# Tuning a helical minibinder against an NlpC/P60 domain

The binder covered a surface of a bacterial NlpC/P60 domain-containing protein where tyrosine-bearing loops lie alongside a serine-rich stretch and a short aromatic helix. The gains and losses in binding described here, like the structures behind them, were computed from modelled interfaces and not measured.

Target sequence: MKYILSILILALVFTGCSRRPAPHSKYKHHSKPITHVSKKSSTLTSSQKNNSTLNKIYAQYRQWKGTPYKYGGLTKGGVDCSGFVLQSYKKLFNIRLPRSTKDQVKKGKRVYINQLHAGDLVFFKTGWNVRHVGIYLEKGKFAHASSSKGVIISNMHTGYWKKNYWQARRLF

Starting binder, 66 residues: SEELRRRMERKMEQMKRDYEEIRRRNAGRRSRRERREDEINFLGALVHMPMEMMYDEMERRRRRQQ

A model of the two together, with the target as the first chain:
């Protein structure tokens, strides 16, 4: 398929988009002493809540693992990145997210990469309008519908994902 | 590399078919602005997928050279 190969020659985008993501700027003065602990509406401790959330996301991942990527997909027959996040948040947390990554990134509270908790949304950006989203687990791992591999766990500290990390959001 | 190229072509073609199906289902339900936004988002996804595949292949080759 020679003319589809010309689309692959847009691999120039590949080299042009290998710029480093926004620099890892250090934030100063984010460690202002907090005289009161963050409020918890649950009877569970922060550690117990994080472990419970982590277990739920791993269970969700096991149910969806290997689901092929499908543009516009919302099912285990095929799902896209925002679709996997939408279905997972609905199932696990009873939270309705918007359908698109563009709108999902506007929800919740901005979270720094060194403060990630299980369940946080991690967003990636590879061009002026190319966006991707996954659900943070632990230790740099996130679950997502990869456009090339379907639903998998990837690491945000390596390769493509490290270079294209954008921001994170906390919904709960 | 030739196998990767063929895989990319197949996945891109499938993504185009998926988009065309969505466009048909939404016919008459989308404004002109919404249709343009949908097309831009689709083109972005069409670029993203081969980029991800290329990085995966580069990483595979790097690990093999250890």
């Amino acid at each position: 398929m020679k003319y589809i190969l010309s689309i692959l020659i847009l691999a120039l985008v590949f080299t042009g988009c290998s710029r480093r993501p926004a620099p890892h700027s250090k934030y100063k003065h984010h460690s202002k002493p907090i005289t009161h602990v963050s409020k918890k509406s649950s009877t569970l401790t922060s550690s117990q809540k994080n472990n419970s959330t982590l277990n739920k996301i791993y269970a969700q991942y096991r149910q969806w693992k290997g689901t092929p990527y499908k543009y516009g997909g919302l099912t285990k027959g095929g799902v896209d990145c925002s679709g996997f996040v939408l279905q997972s948040y609905k199932k696990l947390f009873n939270i309705r997210l918007p359908r698109s990554t563009k709108d999902q990134v506007k929800k919740g509270k901005r979270v720094y990469i060194n403060q990630l908790h299980a369940g946080d949304l991690v967003f990636f950006k590879t061009g002026w309008n190319v966006r991707h989203v996954g659900i943070y687990l632990e230790k740099g791992k996130f679950a997502h519908a990869s456009s090339s591999k379907g639903v998998i766990i990837s690491n945000m500290h390596t390769g493509y994902w490290k270079k294209n990390y954008w921001q994170a959001r906390r919904l709960f | 590399s030739e196998e990767l190229r063929r895989r990319m072509e197949r996945k891109m073609e499938q993504m185009k078919r998926d988009y065309e199906e969505i466009r048909r289902r939404n016919a008459g339900r989308r404004s002109r602005r919404e249709r343009r936004e949908d097309e831009i988002n689709f083109l972005g996804a069409l670029v993203h997928m081969p980029m991800e595949m290329m990085y995966d292949e580069m990483e595979r080759r790097r690990r093999r050279q250890q």

The binder's first helix lay mainly against the target's Y69–G72 loop. Its second helix reached target Y71, N129–H132, S146–K149 and Y160–W161. Each round mutated the current lead, initially the starting design, and was judged against it.

## Round 1: Y19I

Binder Y19, in helix 1, packed against target Y71. With Y19I, the design was expected to be a weaker binder and was set aside. Isoleucine only grazed Y71 and the binder shifted, suggesting that the shorter side chain could not match the ring's reach.

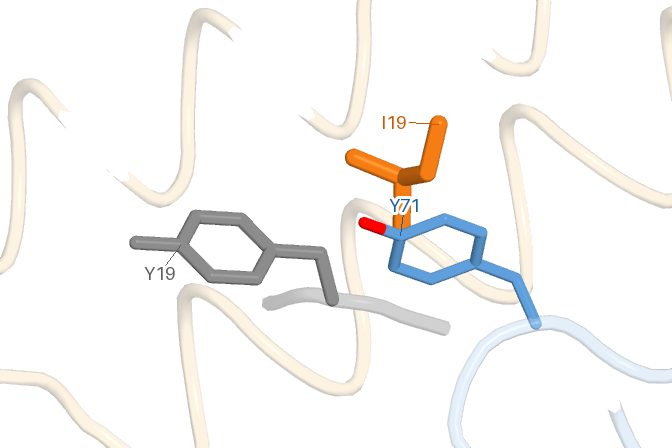
Y19I beside target Y71, with the old side chain gray, the new one orange and the target blue. Each close-up shows one of several predicted models, with close polar atoms joined by dashes; some don't hold up in repeat predictions, and the text doesn't count them.

## Round 2: M8E/M54V

Binder M8, in helix 1, had no steady partner, while M54, in helix 2, touched target F14. The pair was predicted to be severely damaging, leaving no reliable binding pose. Added charge or valine's poor fit to helices could have been responsible, but neither mutation was tested alone.

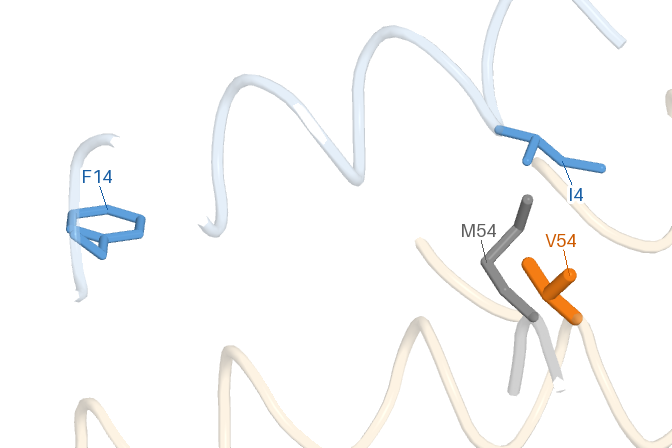
M54V with target I4 and F14.

## Round 3: M49H

M49, in the binder's second helix, rested on target S147. Histidine here was expected to make a much weaker binder, and the complex could not be modelled with confidence. A rigid, polar ring may fit poorly where a flexible, nonpolar chain had lain.

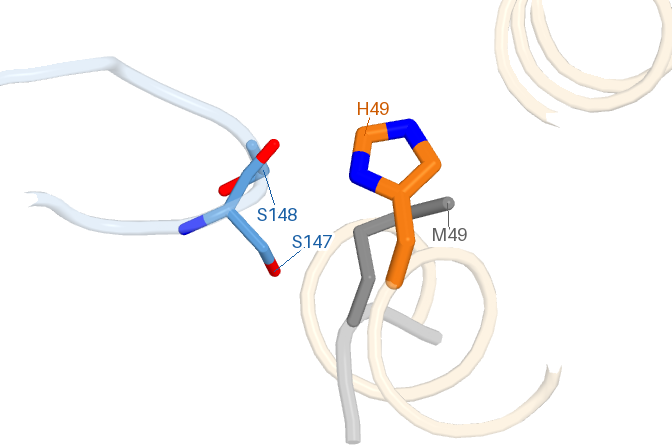
M49H with target S147 and S148.

## Round 4: K11P

Binder K11, in helix 1, packed on target S148 and hydrogen-bonded to its backbone. K11P was predicted to be tolerated, without a gain, so lysine stayed. Proline made no steady contact and the pose moved. The lysine's bond therefore seemed dispensable, although proline usually disrupts helices.

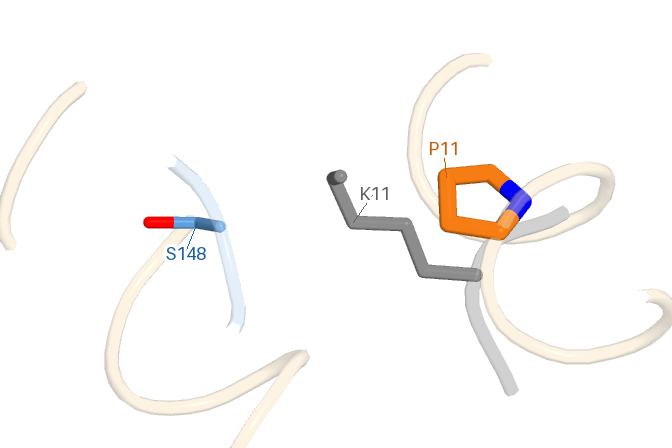
K11P near target S148.

## Round 5: F42T

Binder F42, in helix 2, packed against target Y71 and hydrogen-bonded to it through its own backbone. The prediction for F42T was highly damaging, with no dependable pose. Small, polar threonine probably could not replace the broad surface that phenylalanine offered the tyrosine.

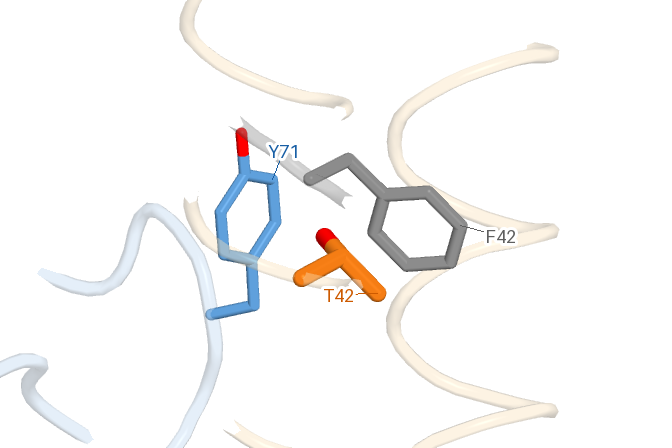
F42T beside target Y71.

## Round 6: M49L

This round returned to binder M49 and its contact with target S147. M49L was predicted to be advantageous and became the current lead. Leucine packed on both S147 and S148, and in the shifted pose binder E52 gained a hydrogen bond to S148, while contacts with target V13 and F14 disappeared. A compact, nonpolar side chain seemed to seat the helix against the serines better than methionine or histidine.

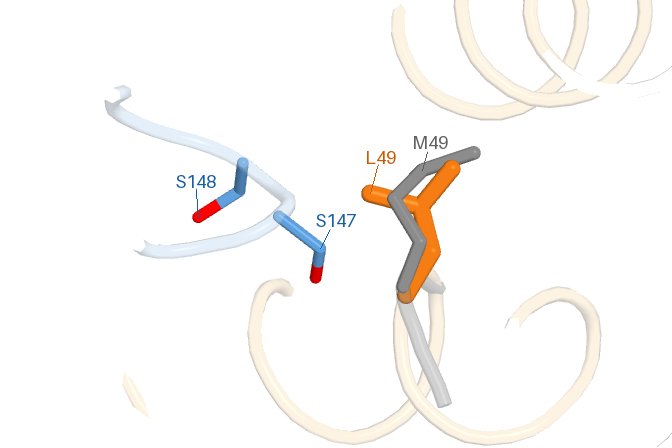
M49L with target S147 and S148.

## Round 7: N41D

Binder N41, in helix 2, only brushed target Y71 and N129. N41D left predicted binding about the same and was not kept. Aspartate hydrogen-bonded to Y71 and touched target R19 in an altered pose, but the cost of stripping water from a charged group may have offset those gains.

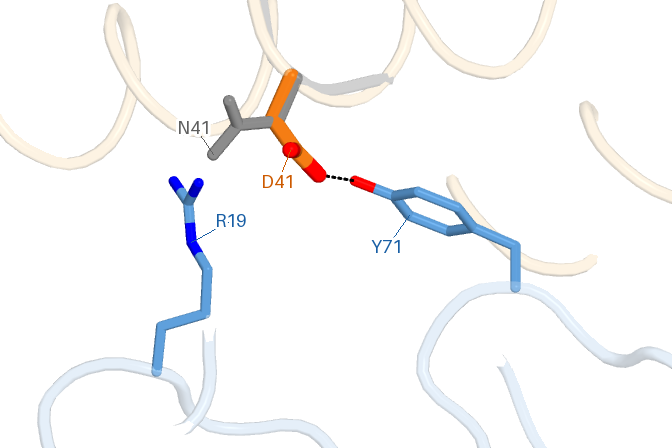
N41D with target R19 and Y71, the old binder overlaid on the new pose.

## Round 8: M15F/L49M

Binder M15, in helix 1, lay against target Y69 and Y71, and L49 against target S147 and S148. The double mutant was expected to be a far weaker binder. As the pose moved, F15 retained only Y69 and M49 only S147. Undoing round 6 probably explained part of the loss, leaving phenylalanine's share uncertain.

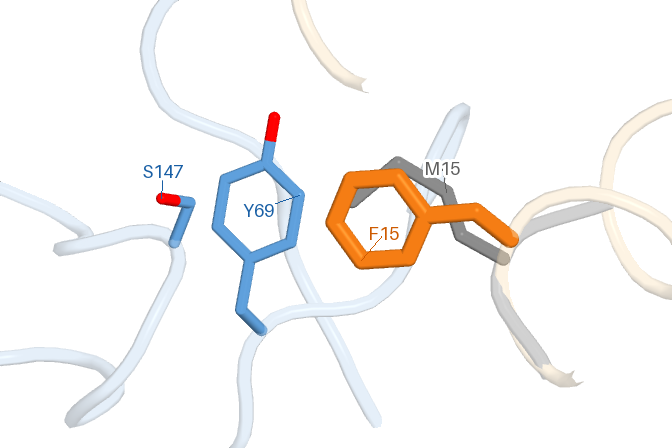
M15F with target Y69 and S147, the old binder overlaid on the new pose.

## Round 9: E21F/L49M

Binder E21, in helix 1, scarcely reached target K70, and L49 again covered target S147 and S148. Together the mutations were predicted to be very damaging. F21 found no steady partner, M49 lost S148, and binder K11 lost its bond to that serine's backbone. With the reversion included, E21F could not be judged separately.

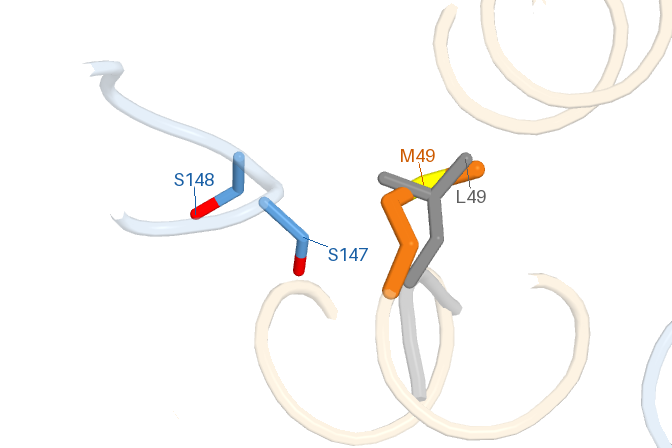
L49M with target S147 and S148, the old binder overlaid on the new pose.

## Round 10: F42I

Binder F42 still met target Y71 through both packing and a backbone hydrogen bond. A much weaker binder was expected from F42I. Isoleucine touched Y71, but the pose shifted, the hydrogen bond vanished and binder I40 left target N129. Taken with threonine, this suggested that the site needed a flat ring or disliked branching near the backbone; hydrophobicity alone was not enough.

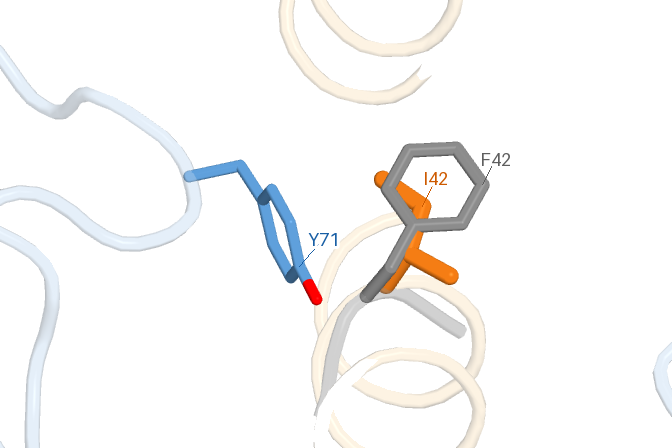
F42I beside target Y71, the old binder overlaid on the new pose.

## Round 11: Y55E

Binder Y55, in helix 2, packed on target Y160. Y55E was predicted to be damaging, so tyrosine remained. Glutamate still touched Y160, though binder I40 lost target N129. A charged side chain was probably a poorer partner for the aromatic ring than another tyrosine.

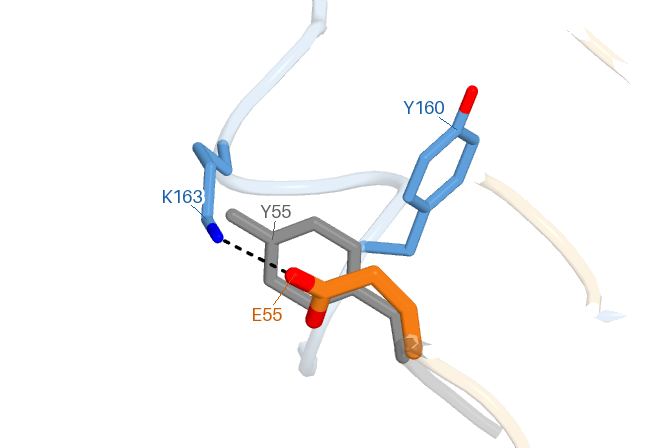
Y55E with target Y160 and K163.

## Round 12: H48A

Binder H48, in helix 2, contacted target V130, H132, Y160 and W161, and hydrogen-bonded to Y160. The H48A variant was expected to be a stronger binder and took over as the current lead.

Alanine only grazed target T126, V130 and Y160. The binder resettled, with its E21 forming a salt bridge to target K70, while I40 lost target N129 and E52 lost its bond to the backbone of target S147. Histidine may have been crowded or costly to bury: a residue with many neighbours is not necessarily helping.

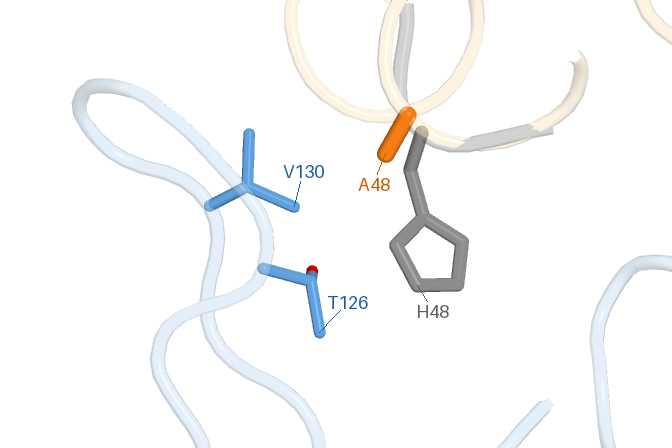
H48A with target T126 and V130, the old binder overlaid on the new pose.

## Round 13: Q14R

Binder Q14, in helix 1, had no lasting contact with the target. Q14R was predicted to be neutral and was not carried forward. Arginine found no partner either, which probably explained why the added charge mattered little.

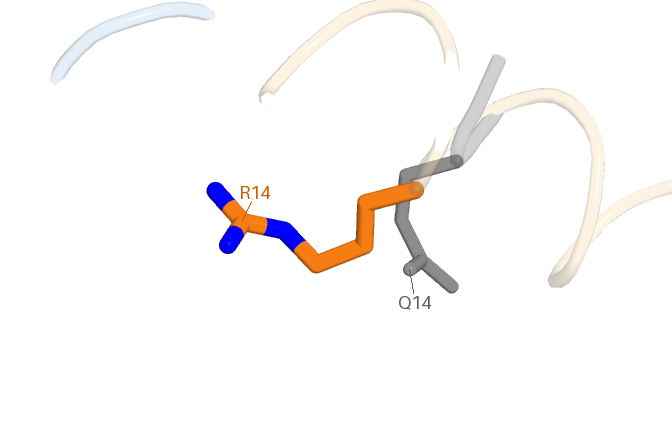
Q14R, with no target residue near enough to draw.

## Round 14: V47G/P50V

Binder V47 and P50, both in helix 2, made no steady target contacts in the current lead. Mutating both was predicted to be advantageous, and this variant became the current lead.

Neither new residue engaged the target steadily, but the pose shifted: binder A48 packed on target T126, and a salt bridge from binder E37 to target K102 was lost. Removing proline may have relaxed the helix, or glycine may have made room. The contacts could not say which mutation mattered.

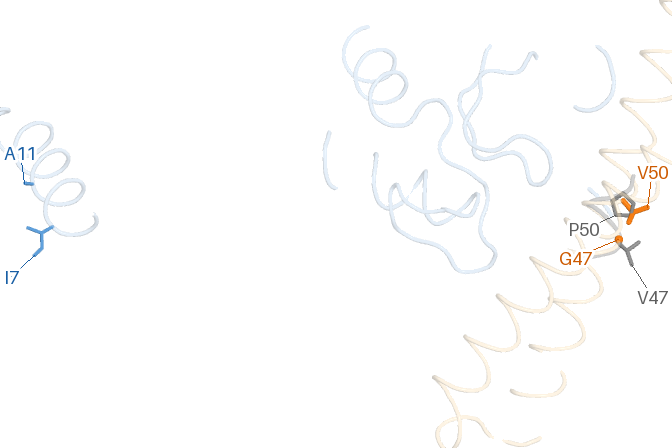
V47G and P50V with target I7 and A11.

## Round 15: Q14R/A45K

Binder Q14 remained free of the target, while A45, in helix 2, packed on target Y71. Predictions showed the pair to be tolerated but no better, and the current lead stood. R14 stayed unengaged. K45 touched target Y71 and V130 and hydrogen-bonded to the backbone of target R131, but the shifted binder lost its E21 salt bridge to target K70. Gains and losses may have cancelled.

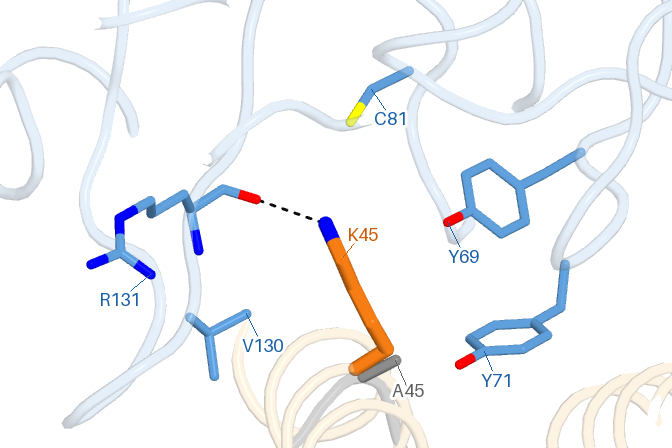
A45K with target Y69, Y71, C81, V130 and R131, the old binder overlaid on the new pose.

## Round 16: R64Q

R64, near the end of the binder's second helix, had no steady target partner. R64Q was expected to bind about equally well and was not adopted. Glutamine also stayed clear, and the loss of binder A48's packing on target T126 had no evident cost.

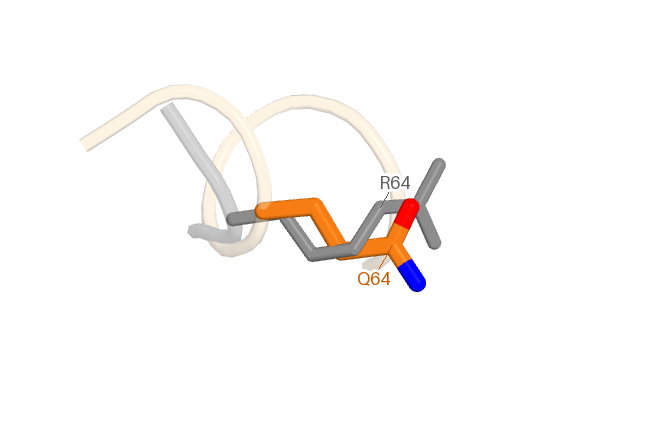
R64Q, with no target residue within drawing range.

## Round 17: E52L/Y55L

In helix 2, binder E52 hydrogen-bonded to target S146, S147 and S148 and packed on S148 and Y160. Binder Y55 lay on target G159 and Y160, bonding to the latter's backbone. The two leucines were predicted to be severely damaging, and no credible pose emerged. Leucine side chains cannot form hydrogen bonds, a likely cause, though the individual effects were not separated.

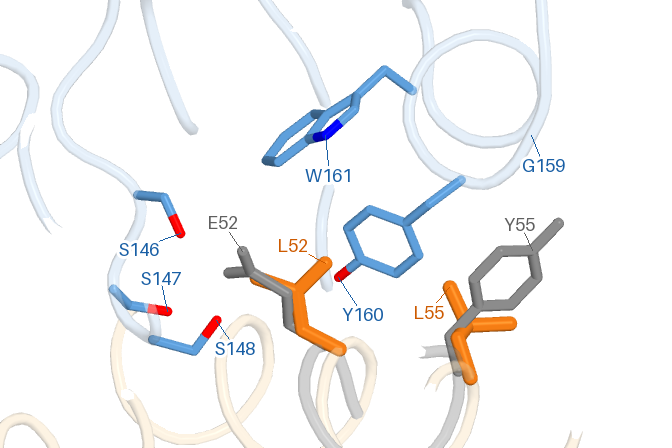
E52L and Y55L with target S146, S147, S148, G159, Y160 and W161, overlaid on the earlier design's pose.

## Round 18: R61Q

Binder R61, late in helix 2, made no consistent target contact. Predicted binding was essentially unchanged by R61Q, so arginine stayed. Glutamine likewise lay outside the interface, and a new hydrogen bond from binder D18 to the backbone of target Y71 brought no clear benefit.

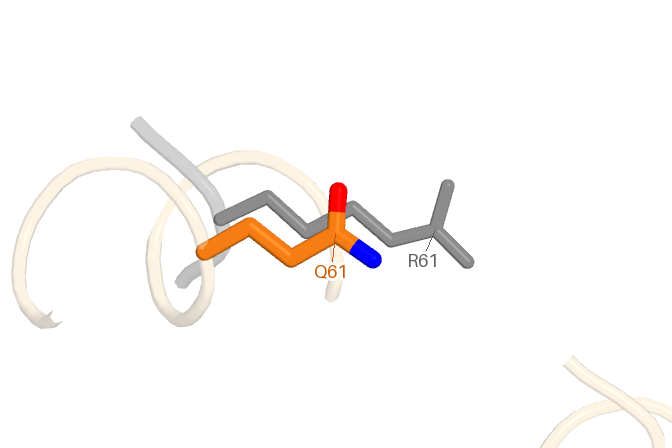
R61Q, with no target residue close enough to show.

## Round 19: D18P/F42N

Binder D18, in helix 1, packed on target K70 and Y71 and formed a salt bridge with K70; binder F42 packed on Y71. This variant was expected to be a far weaker binder and could not be placed reliably. Losing the ring fitted rounds 5 and 10, but proline also removed a charge and may have bent the helix.

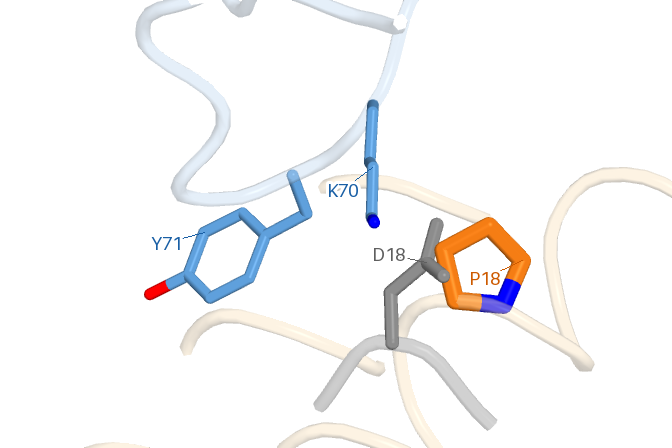
D18P with target K70 and Y71.

## The resulting design

The best design came from round 14 and carried V47G/H48A/M49L/P50V. It was expected to be a much stronger binder than the starting design, with a confidently modelled interface.

Final sequence: SEELRRRMERKMEQMKRDYEEIRRRNAGRRSRRERREDEINFLGALGALVMEMMYDEMERRRRRQQ

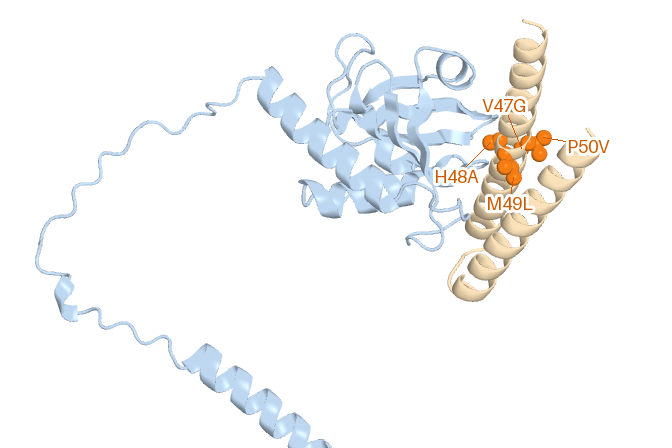
The final complex, with the target pale blue, the binder pale orange and the mutated side chains as orange spheres.

## What this target wants from a binder

The predictions favored enclosing target Y71 with the binder's aromatic F42 and Y19, supported by M15, I22 and A45. Binder D18 and E21 supplied negative charge beside target K70, as D56 did beside target K149, although none was mutated alone.

At the target's S146–S148 stretch, the models favored leucine at binder position 49 and retained glutamate at 52 to accept hydrogen bonds. Target Y160 was better served by tyrosine than glutamate at binder position 55. Small alanine was preferred to histidine at 48, and glycine at 47 with valine at 50 helped as a pair.

The predictions argued against replacing the rings at binder positions 19, 42 and 55 with the smaller or charged residues tried, placing histidine or methionine at 49, or putting leucine at both 52 and 55. Swaps between glutamine and arginine at 14, 61 and 64, away from the interface, offered no predicted gain.